# Interface mutations in a nanobody designed against triacylglycerol lipase 2-like

The target was triacylglycerol lipase 2-like from flowering plants (Mesangiospermae), possibly a single domain of that protein. All structures and binding outcomes were computed rather than measured.

Target sequence: MPHTDLIILTPGPVIPSFTGTLIALAAISQNKLVDMLRSAALLSPIAYLGQVRSPLAKSASKDFIAEGLYWLGIHEFDPRGDAVVKLLQKICQDPGNNCSDLMSSFTGPNCCVNSSRTDIFLEHEPQATATKNMVHIAQMTRKGTIEKYDYGNDEENNKHYGQPTPPKYIMANIPNDIPLFLGYGGADYLSDVTDVQTLLDKLQNHDPDKLVLQYREDYAHADFVFGMNAKQVVYNPIMAFFKLN

Starting nanobody (VHH): QVQLQESGGGLVQAGGSLRLSCAASGGISSDGYMAWFRQAPGKAREFAAGIFLSSGRTDYEDSVKGRFTISRDNAKNTMYLQMNSLKPEDTAVYYCAARQAYTEDGTTYLYPYRYWGKGTQVTVSS

Folding the sequences together gives this model.
Amino acid sequence: MPHTDLIILTPGPVIPSFTGTLIALAAISQNKLVDMLRSAALLSPIAYLGQVRSPLAKSASKDFIAEGLYWLGIHEFDPRGDAVVKLLQKICQDPGNNCSDLMSSFTGPNCCVNSSRTDIFLEHEPQATATKNMVHIAQMTRKGTIEKYDYGNDEENNKHYGQPTPPKYIMANIPNDIPLFLGYGGADYLSDVTDVQTLLDKLQNHDPDKLVLQYREDYAHADFVFGMNAKQVVYNPIMAFFKLN
Amino acid sequence: QVQLQESGGGLVQAGGSLRLSCAASGGISSDGYMAWFRQAPGKAREFAAGIFLSSGRTDYEDSVKGRFTISRDNAKNTMYLQMNSLKPEDTAVYYCAARQAYTEDGTTYLYPYRYWGKGTQVTVSS
């Protein structure tokens, strides 16, 4: 396949989608990928994570669950593994957590996905990732920042970065002339509308003719990719956007 | 051309209340969105609360949820922010912002925040 100037970045149903949009935004903010990129569509974009509404993501971040797994020597996070499934069941038994549907508790209430088998989905669909990646996401969720990995103290950060704190990714450094399509949902627990507002403030100098902002009040995280109406609602407008740019 | 003017800022003791107003002239579409941003000294500007003018749907940053209430009066083209149980950390310049929008087949397309007020100072003493 020749190099394409077009990227569609989707959230996916679980953790890989978290890293996809975040990695792309971080790379573009550092003027990477720009030579290979004509335009981009970012669906349910994971960028700022400070306002996530997902009870599972909030509890895991607040209680340092990923750090606990990492320090126990579990260096691969497998969301389908017995240990993770049992941990999620324990989190969902707490009185403050409503996890009657684990997918909806994680992504938000998807309006338009046929999700009759959410328990099977959670056991079979998420892919493994390095536990360090989950620690990194949890750090950014707690801090509300987009930054490199925090090694936990000034000395270790200095070894890796030449400074005592992780370098931040500056979203305002995203080139103002790259055509961007951003789709986000009012019911999305992971790409929360308030975190999206923070991102949009950093893009305040983006060329308005190069920025399309699609909002669906009824969409949650997975609707943009797996929604029964996503072709007409999301993908057809994206294709029209790509033809113009 | 839309113009935004904030008012209602001032000095208040911790635990007190203030009500900010943002008067809009020039007309925002019925599908438009208005928001309050705030900027504390030495910090980046951040979203605090927003409202869709047609539906009345509101969005709140977690640190203000339950204490701040955003509302609008479409007849007066004015948005309000009722701030209760104020804390010293709420000290900031508060900016009104607006964006136009249109809705097609249940999908809202939003323009970037193009219209900003000059800001109003809120100071909460301990």

Numbering is sequential along each chain and follows no antibody scheme. The site centred on a target strand, V212 to R216, with neighbouring loops and a helix bearing V193, Q197 and D201. The binder's CDR3 lay along the strand, with CDR2 beside it. Each mutant was compared with its parent, the best design up to that point.

## CDR3 and the adjoining loops

The first mutant combined Y33->M, Q100->N and T108->I. Binder Y33 had grazed target Q197, position 100 had no stable partner, and T108 had packed against target Y215 while sharing a backbone hydrogen bond with it. Predicted binding went up, and this mutant became the parent. The three positions kept their contact patterns, while binder L110 gained packing on target L213. Isoleucine plausibly suited the paired strand, being β-branched and nonpolar, although this comparison did not isolate it.

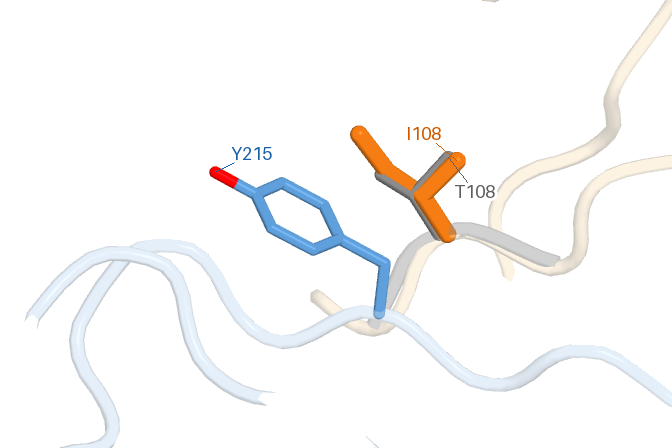
T108->I beside target Y215, with the old side chain gray, the new one orange and target residues blue. Each close-up shows one of several predicted models, with close polar atoms joined by dashes; only those that persist from model to model count as bonds in the text.

The next mutant carried S55->K, R99->T and D105->L. Binder S55 had brushed target E217, R99 had hydrogen-bonded to target Q197, and the D105 backbone to target R216. The prediction was a large setback. No reliable pose emerged, so loss of the arginine's hydrogen bond was only one possible cause.

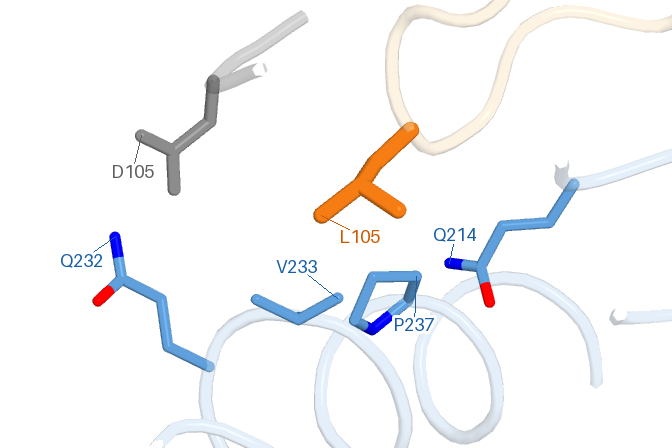
D105->L overlaid on the parent pose, with target Q214, Q232, V233 and P237.

D105->W, T107->I and Y109->E were introduced together. Alongside the D105 backbone bond, binder T107 had packed against target Q214 and R216, and Y109 against target V212 and Q214, each hydrogen-bonding to the latter of its pair. The mutant was predicted to bind far less well than the parent. It could not be placed with confidence, perhaps because side-chain hydrogen bonds to the strand were disrupted.

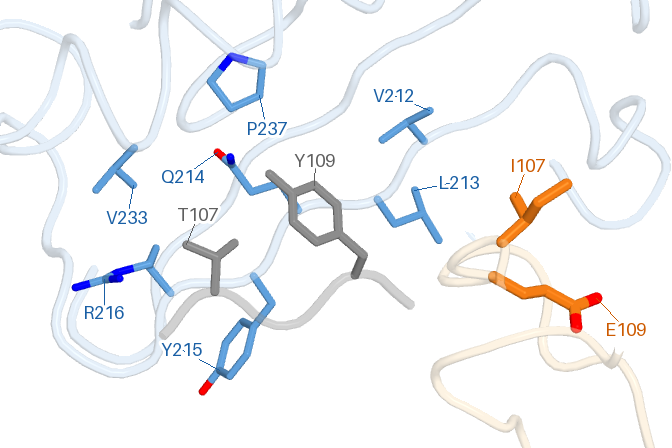
T107->I and Y109->E overlaid on the parent pose, along target V212 to R216.

R57->Y was tested alone in CDR2. The arginine had packed against target G186 and E217 and hydrogen-bonded to the G186 backbone and Y215, despite the nearby positive charge of target R53. Binding was expected to weaken sharply. The pose became uncertain, and tyrosine probably could not reproduce arginine's flexible reach and multiple hydrogen-bond donors.

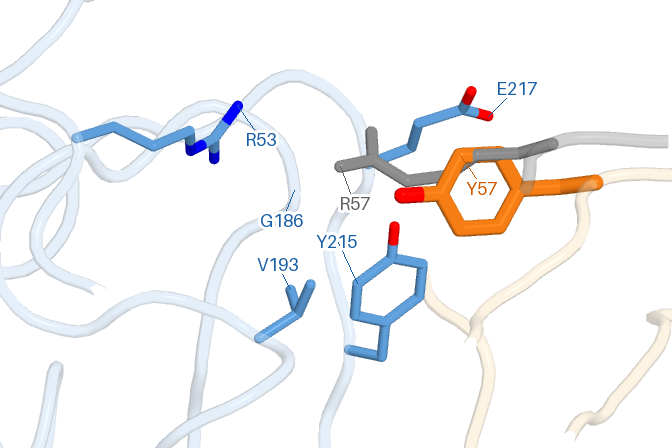
R57->Y among target R53, G186, V193, Y215 and E217.

Another mutant joined R57->V and Y109->F with L110->D. Besides the arginine and tyrosine contacts above, this affected a leucine that had rested on target Y184 and L213 and paired with the L213 backbone. Computed binding fell steeply. No dependable complex resulted; a charge against nonpolar surface and the removal of hydrogen-bonding groups were both plausible causes.

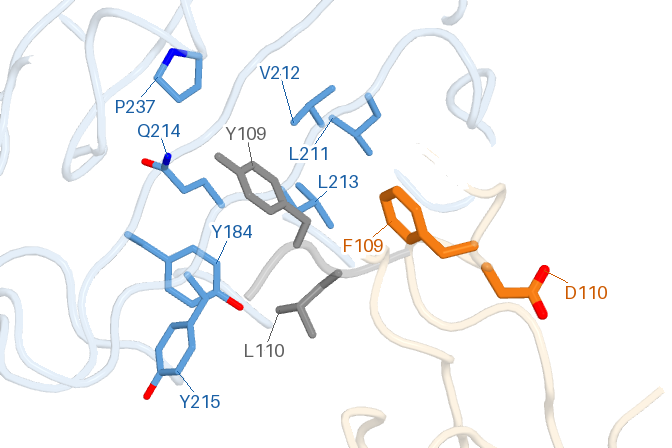
Y109->F and L110->D overlaid on the parent pose, near target Y184, V212, L213 and Q214.

## CDR3 along the target strand

D105->W, T107->V and Y109->H altered the binder residues that had engaged target V212, Q214 and R216. This was a major predicted setback. The binding geometry was unresolved. Valine preserved threonine's shape without its hydroxyl, which may have mattered, but the bulky tryptophan or smaller histidine ring could also have contributed.

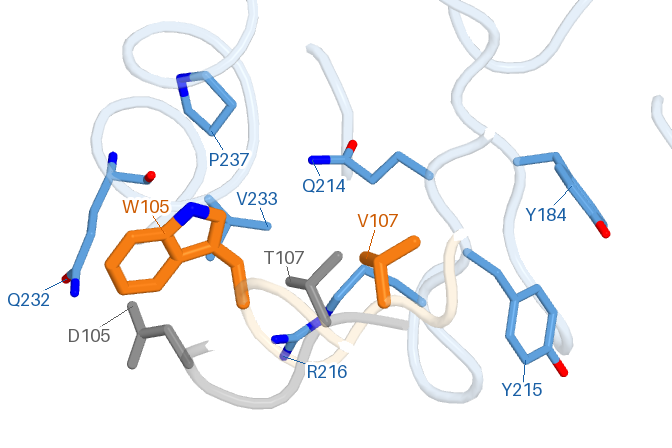
D105->W and T107->V overlaid on the parent pose, near target Q214, R216, Q232 and V233.

I108->M, Y109->K and Y111->R came next. Binder I108 had lain against target Y215, Y109 against target V212 and Q214, and Y111 only marginally against target L213. In the prediction, the mutant fell far short of the parent. It had no trustworthy pose, and exchanging two aromatic rings for flexible cations may have unsettled the loop.

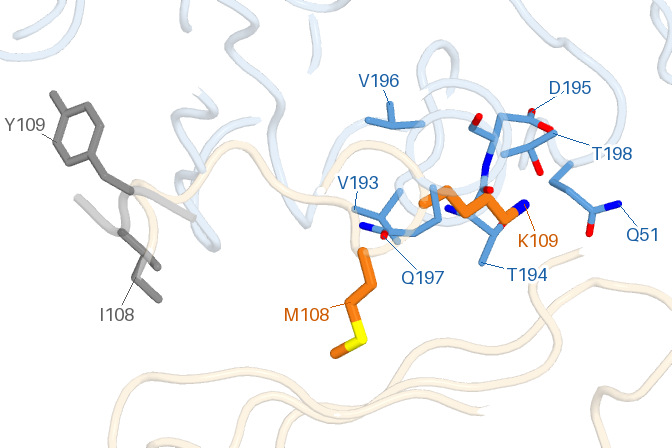
Y109->K and I108->M overlaid on the parent pose, with target Q51 and V193 to T198.

L110->M changed only the leucine that contacted target Y184 and L213. Binding was expected to weaken. Methionine kept those contacts, including the backbone bond, and reached target Y215. Gains elsewhere included a salt bridge from binder R114 to target D209, but losses included the packing of binder R57 on target E217 and binder Y109 on target V212. The longer, more flexible side chain may have disturbed the surrounding fit.

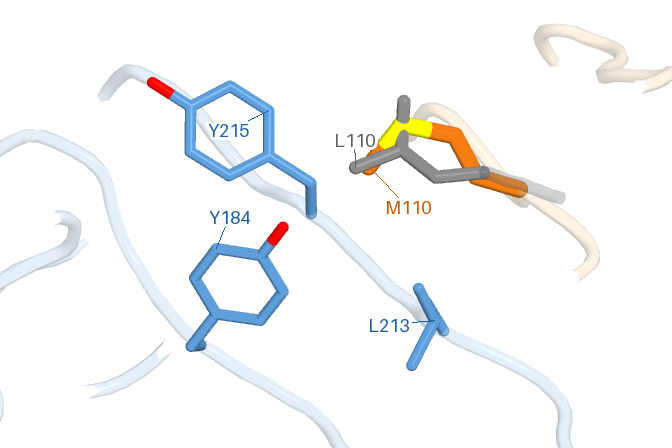
L110->M beside target Y184, L213 and Y215.

T107->I was then examined alone, replacing the threonine that lay against target Q214 and hydrogen-bonded to target R216. Predicted binding dropped sharply. No convincing pose remained, suggesting that this polar spot needed the hydroxyl, the smaller size or both. This mutation could have sufficed to explain the earlier triple mutant containing it.

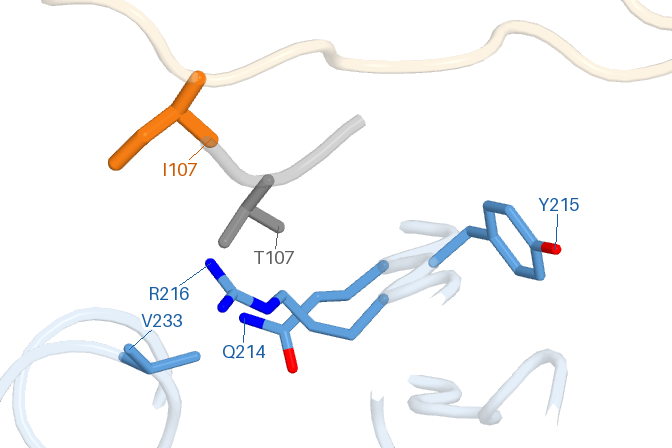
T107->I overlaid on the parent pose, with target Q214, Y215, R216 and V233.

## CDR2 at the target helix

D59->L replaced a binder aspartate that had packed against target V193. The prediction was an improvement, and this mutant became the parent. Leucine kept that contact and extended to target Q197. Binder S55 gained packing and a hydrogen bond with target E217, and binder R57 a salt bridge to it, although framework hydrogen bonds to target Q204 and Q51 were lost. A nonpolar side chain probably suited the valine better than a carboxylate, which is costly to remove from water.

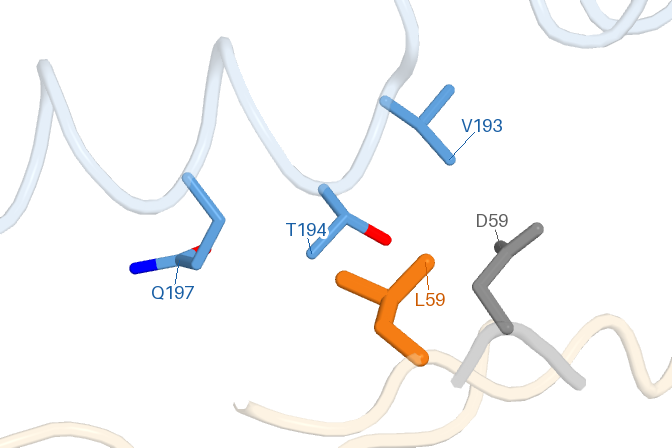
D59->L beside target V193, T194 and Q197.

## The surroundings of target Y215

I108->T restored the starting residue where isoleucine had packed on target Y215. The mutant was predicted to underperform the parent. The backbone bond survived, but the packing disappeared, as did the contacts of binder S55 with target E217. This isolated comparison favored isoleucine, whose larger nonpolar surface probably covered the ring better.

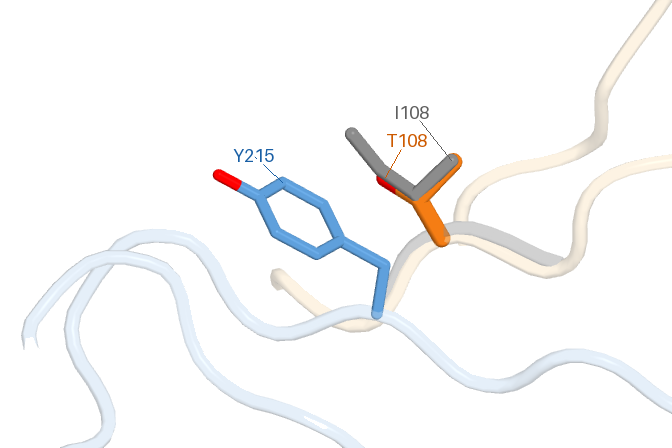
I108->T beside target Y215.

F52->N, I108->T and P112->T were combined. Binder F52 and I108 had both lain against target Y215, and P112 against target P208. Binding was expected to weaken greatly. The complex could not be modelled reliably. The loss exceeded that from I108->T alone, implicating removal of the aromatic ring, the rigid proline or both.

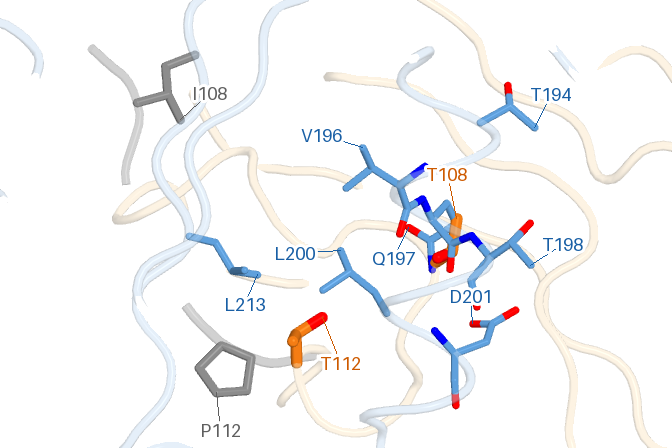
I108->T and P112->T overlaid on the parent pose, with target T194, Q197, D201 and L213.

R57->F, D105->N and I108->L changed the binder's links to target G186, Y215, R216 and E217, including the arginine's salt bridge. Computed binding went down. Binder F57 touched only target V193, N105 kept its backbone bond and added target Q232, and L108 preserved both interactions with target Y215. Loss of the arginine network was the likeliest cause, although the contacts did not explain why this mutant fared less badly than R57->Y had in the earlier parent.

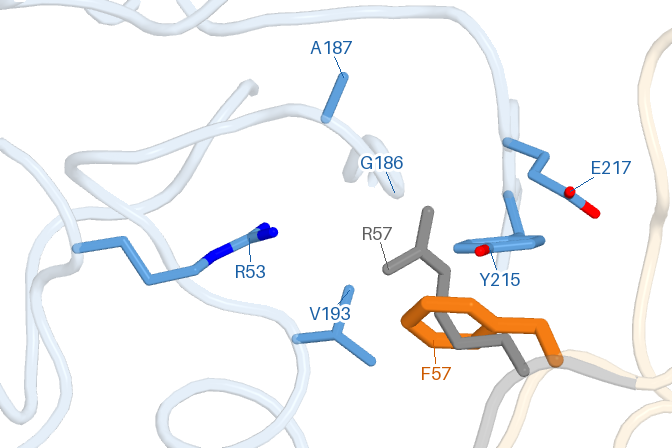
R57->F among target R53, G186, V193, Y215 and E217.

M33->Y, F52->W and I108->T altered a methionine with no persistent target contact and two residues packed on target Y215. The result was a large predicted setback. Binder Y33 grazed target Q197, and W52 and T108 still packed on target Y215, but binder S55 lost target E217. Tryptophan's bulk may have displaced CDR2, though the contacts did not account for the size of the decline.

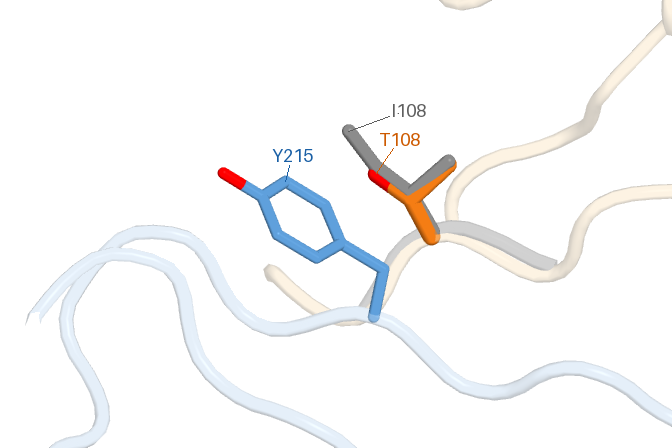
I108->T with target Y215.

F52->R, L59->D and I108->T replaced nonpolar residues that had covered target Y215, V193 and Q197. The mutant was predicted to bind much more weakly than the parent. Binder R52 and T108 still met target Y215, but D59 scarcely reached target V193, and S55 again lost target E217. Both reversions restored residues that had fared worse in single comparisons, so the arginine's own effect remained unknown.

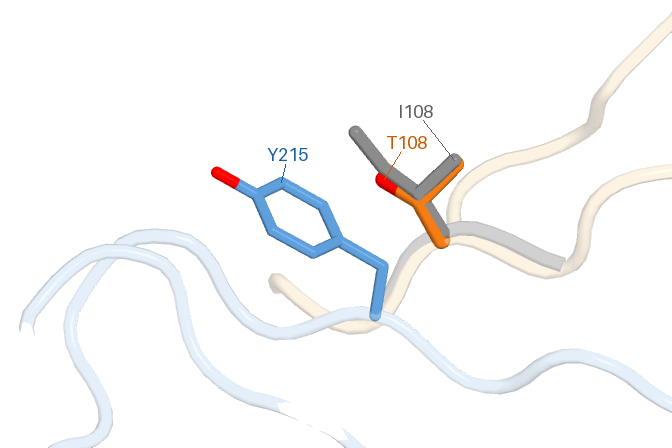
I108->T next to target Y215.

I108->N, Y109->F and L110->V changed the segment that had run along target V212 to Y215. Binding was expected to weaken. The binder shifted: N108 had no lasting contact, F109 lay against target V212, A240, F241 and L244, and V110 stayed paired with target L213. Binder D105 and T107 lost their hydrogen bonds to target R216. The new hydrophobic contacts apparently did not compensate for partial release of the strand.

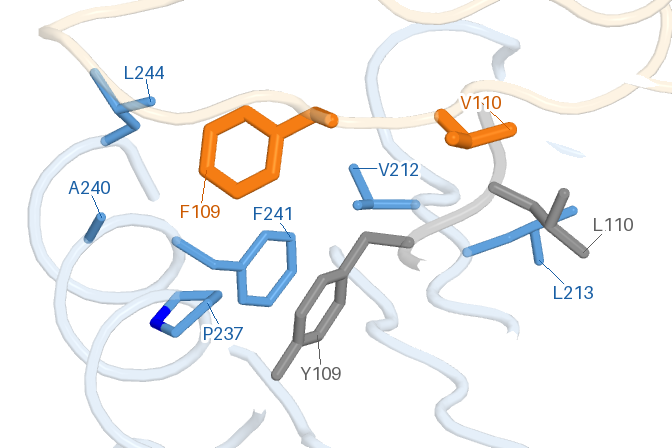
Y109->F and L110->V near target V212, L213, A240, F241 and L244, with the parent overlaid on the mutant pose.

I108->D placed a carboxylate where isoleucine had packed and paired with target Y215. Predicted binding fell steeply. No credible pose was obtained. Aspartate is charged and a poor strand former, so it probably compromised both the packing and the backbone pairing.

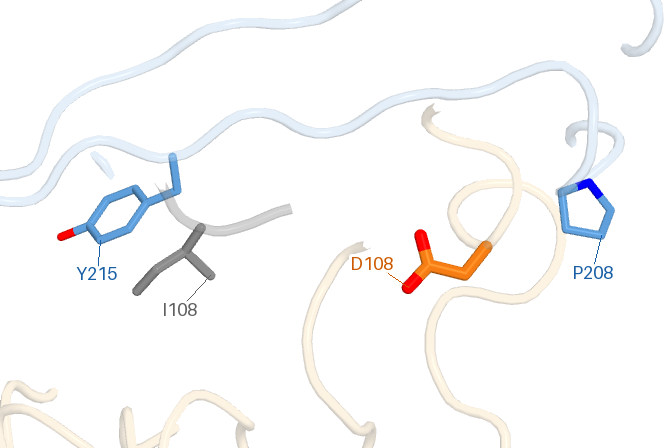
I108->D overlaid on the parent pose, with target P208 and Y215.

## The interface as a whole

The best design carried Y33->M, D59->L, Q100->N and T108->I. Its interface was modelled with confidence, and its predicted binding was far better than that of the starting nanobody.

Final sequence: QVQLQESGGGLVQAGGSLRLSCAASGGISSDGMMAWFRQAPGKAREFAAGIFLSSGRTLYEDSVKGRFTISRDNAKNTMYLQMNSLKPEDTAVYYCAARNAYTEDGTIYLYPYRYWGKGTQVTVSS

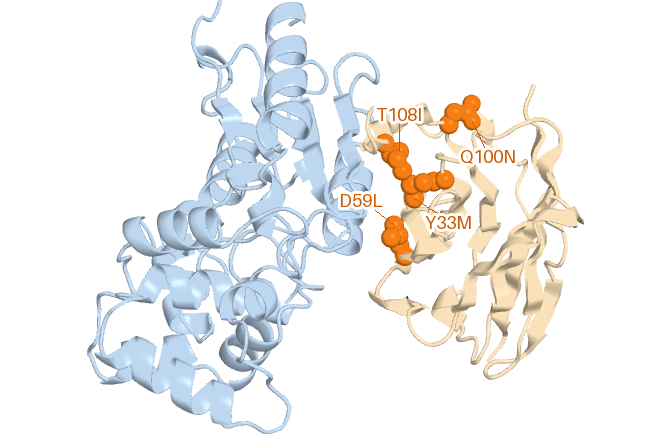
The final complex, with the target pale blue, the binder pale orange and side chains that differ from the start as orange spheres.

The predictions favored a CDR3 that paired its backbone with target Y215 and L213 through binder I108 and L110, both branched and nonpolar. The alternating binder residues T107 and Y109 supplied packing and hydrogen bonds to target R216 and Q214. In CDR2, the predictions favored leucine at 59 against target V193 and Q197, and arginine at 57 to link target G186, Y215 and E217. Binder F52 on target Y215, P112 on target P208 and D105 at target R216 were retained, but like M33 and N100 they were never tested alone.

The predictions argued against polar or acidic side chains at binder position 108, aspartate at 59, aromatic replacements for R57, isoleucine at 107 and methionine at 110. Extra contacts at the edge of the site did not make up for a disturbed strand or CDR2 network.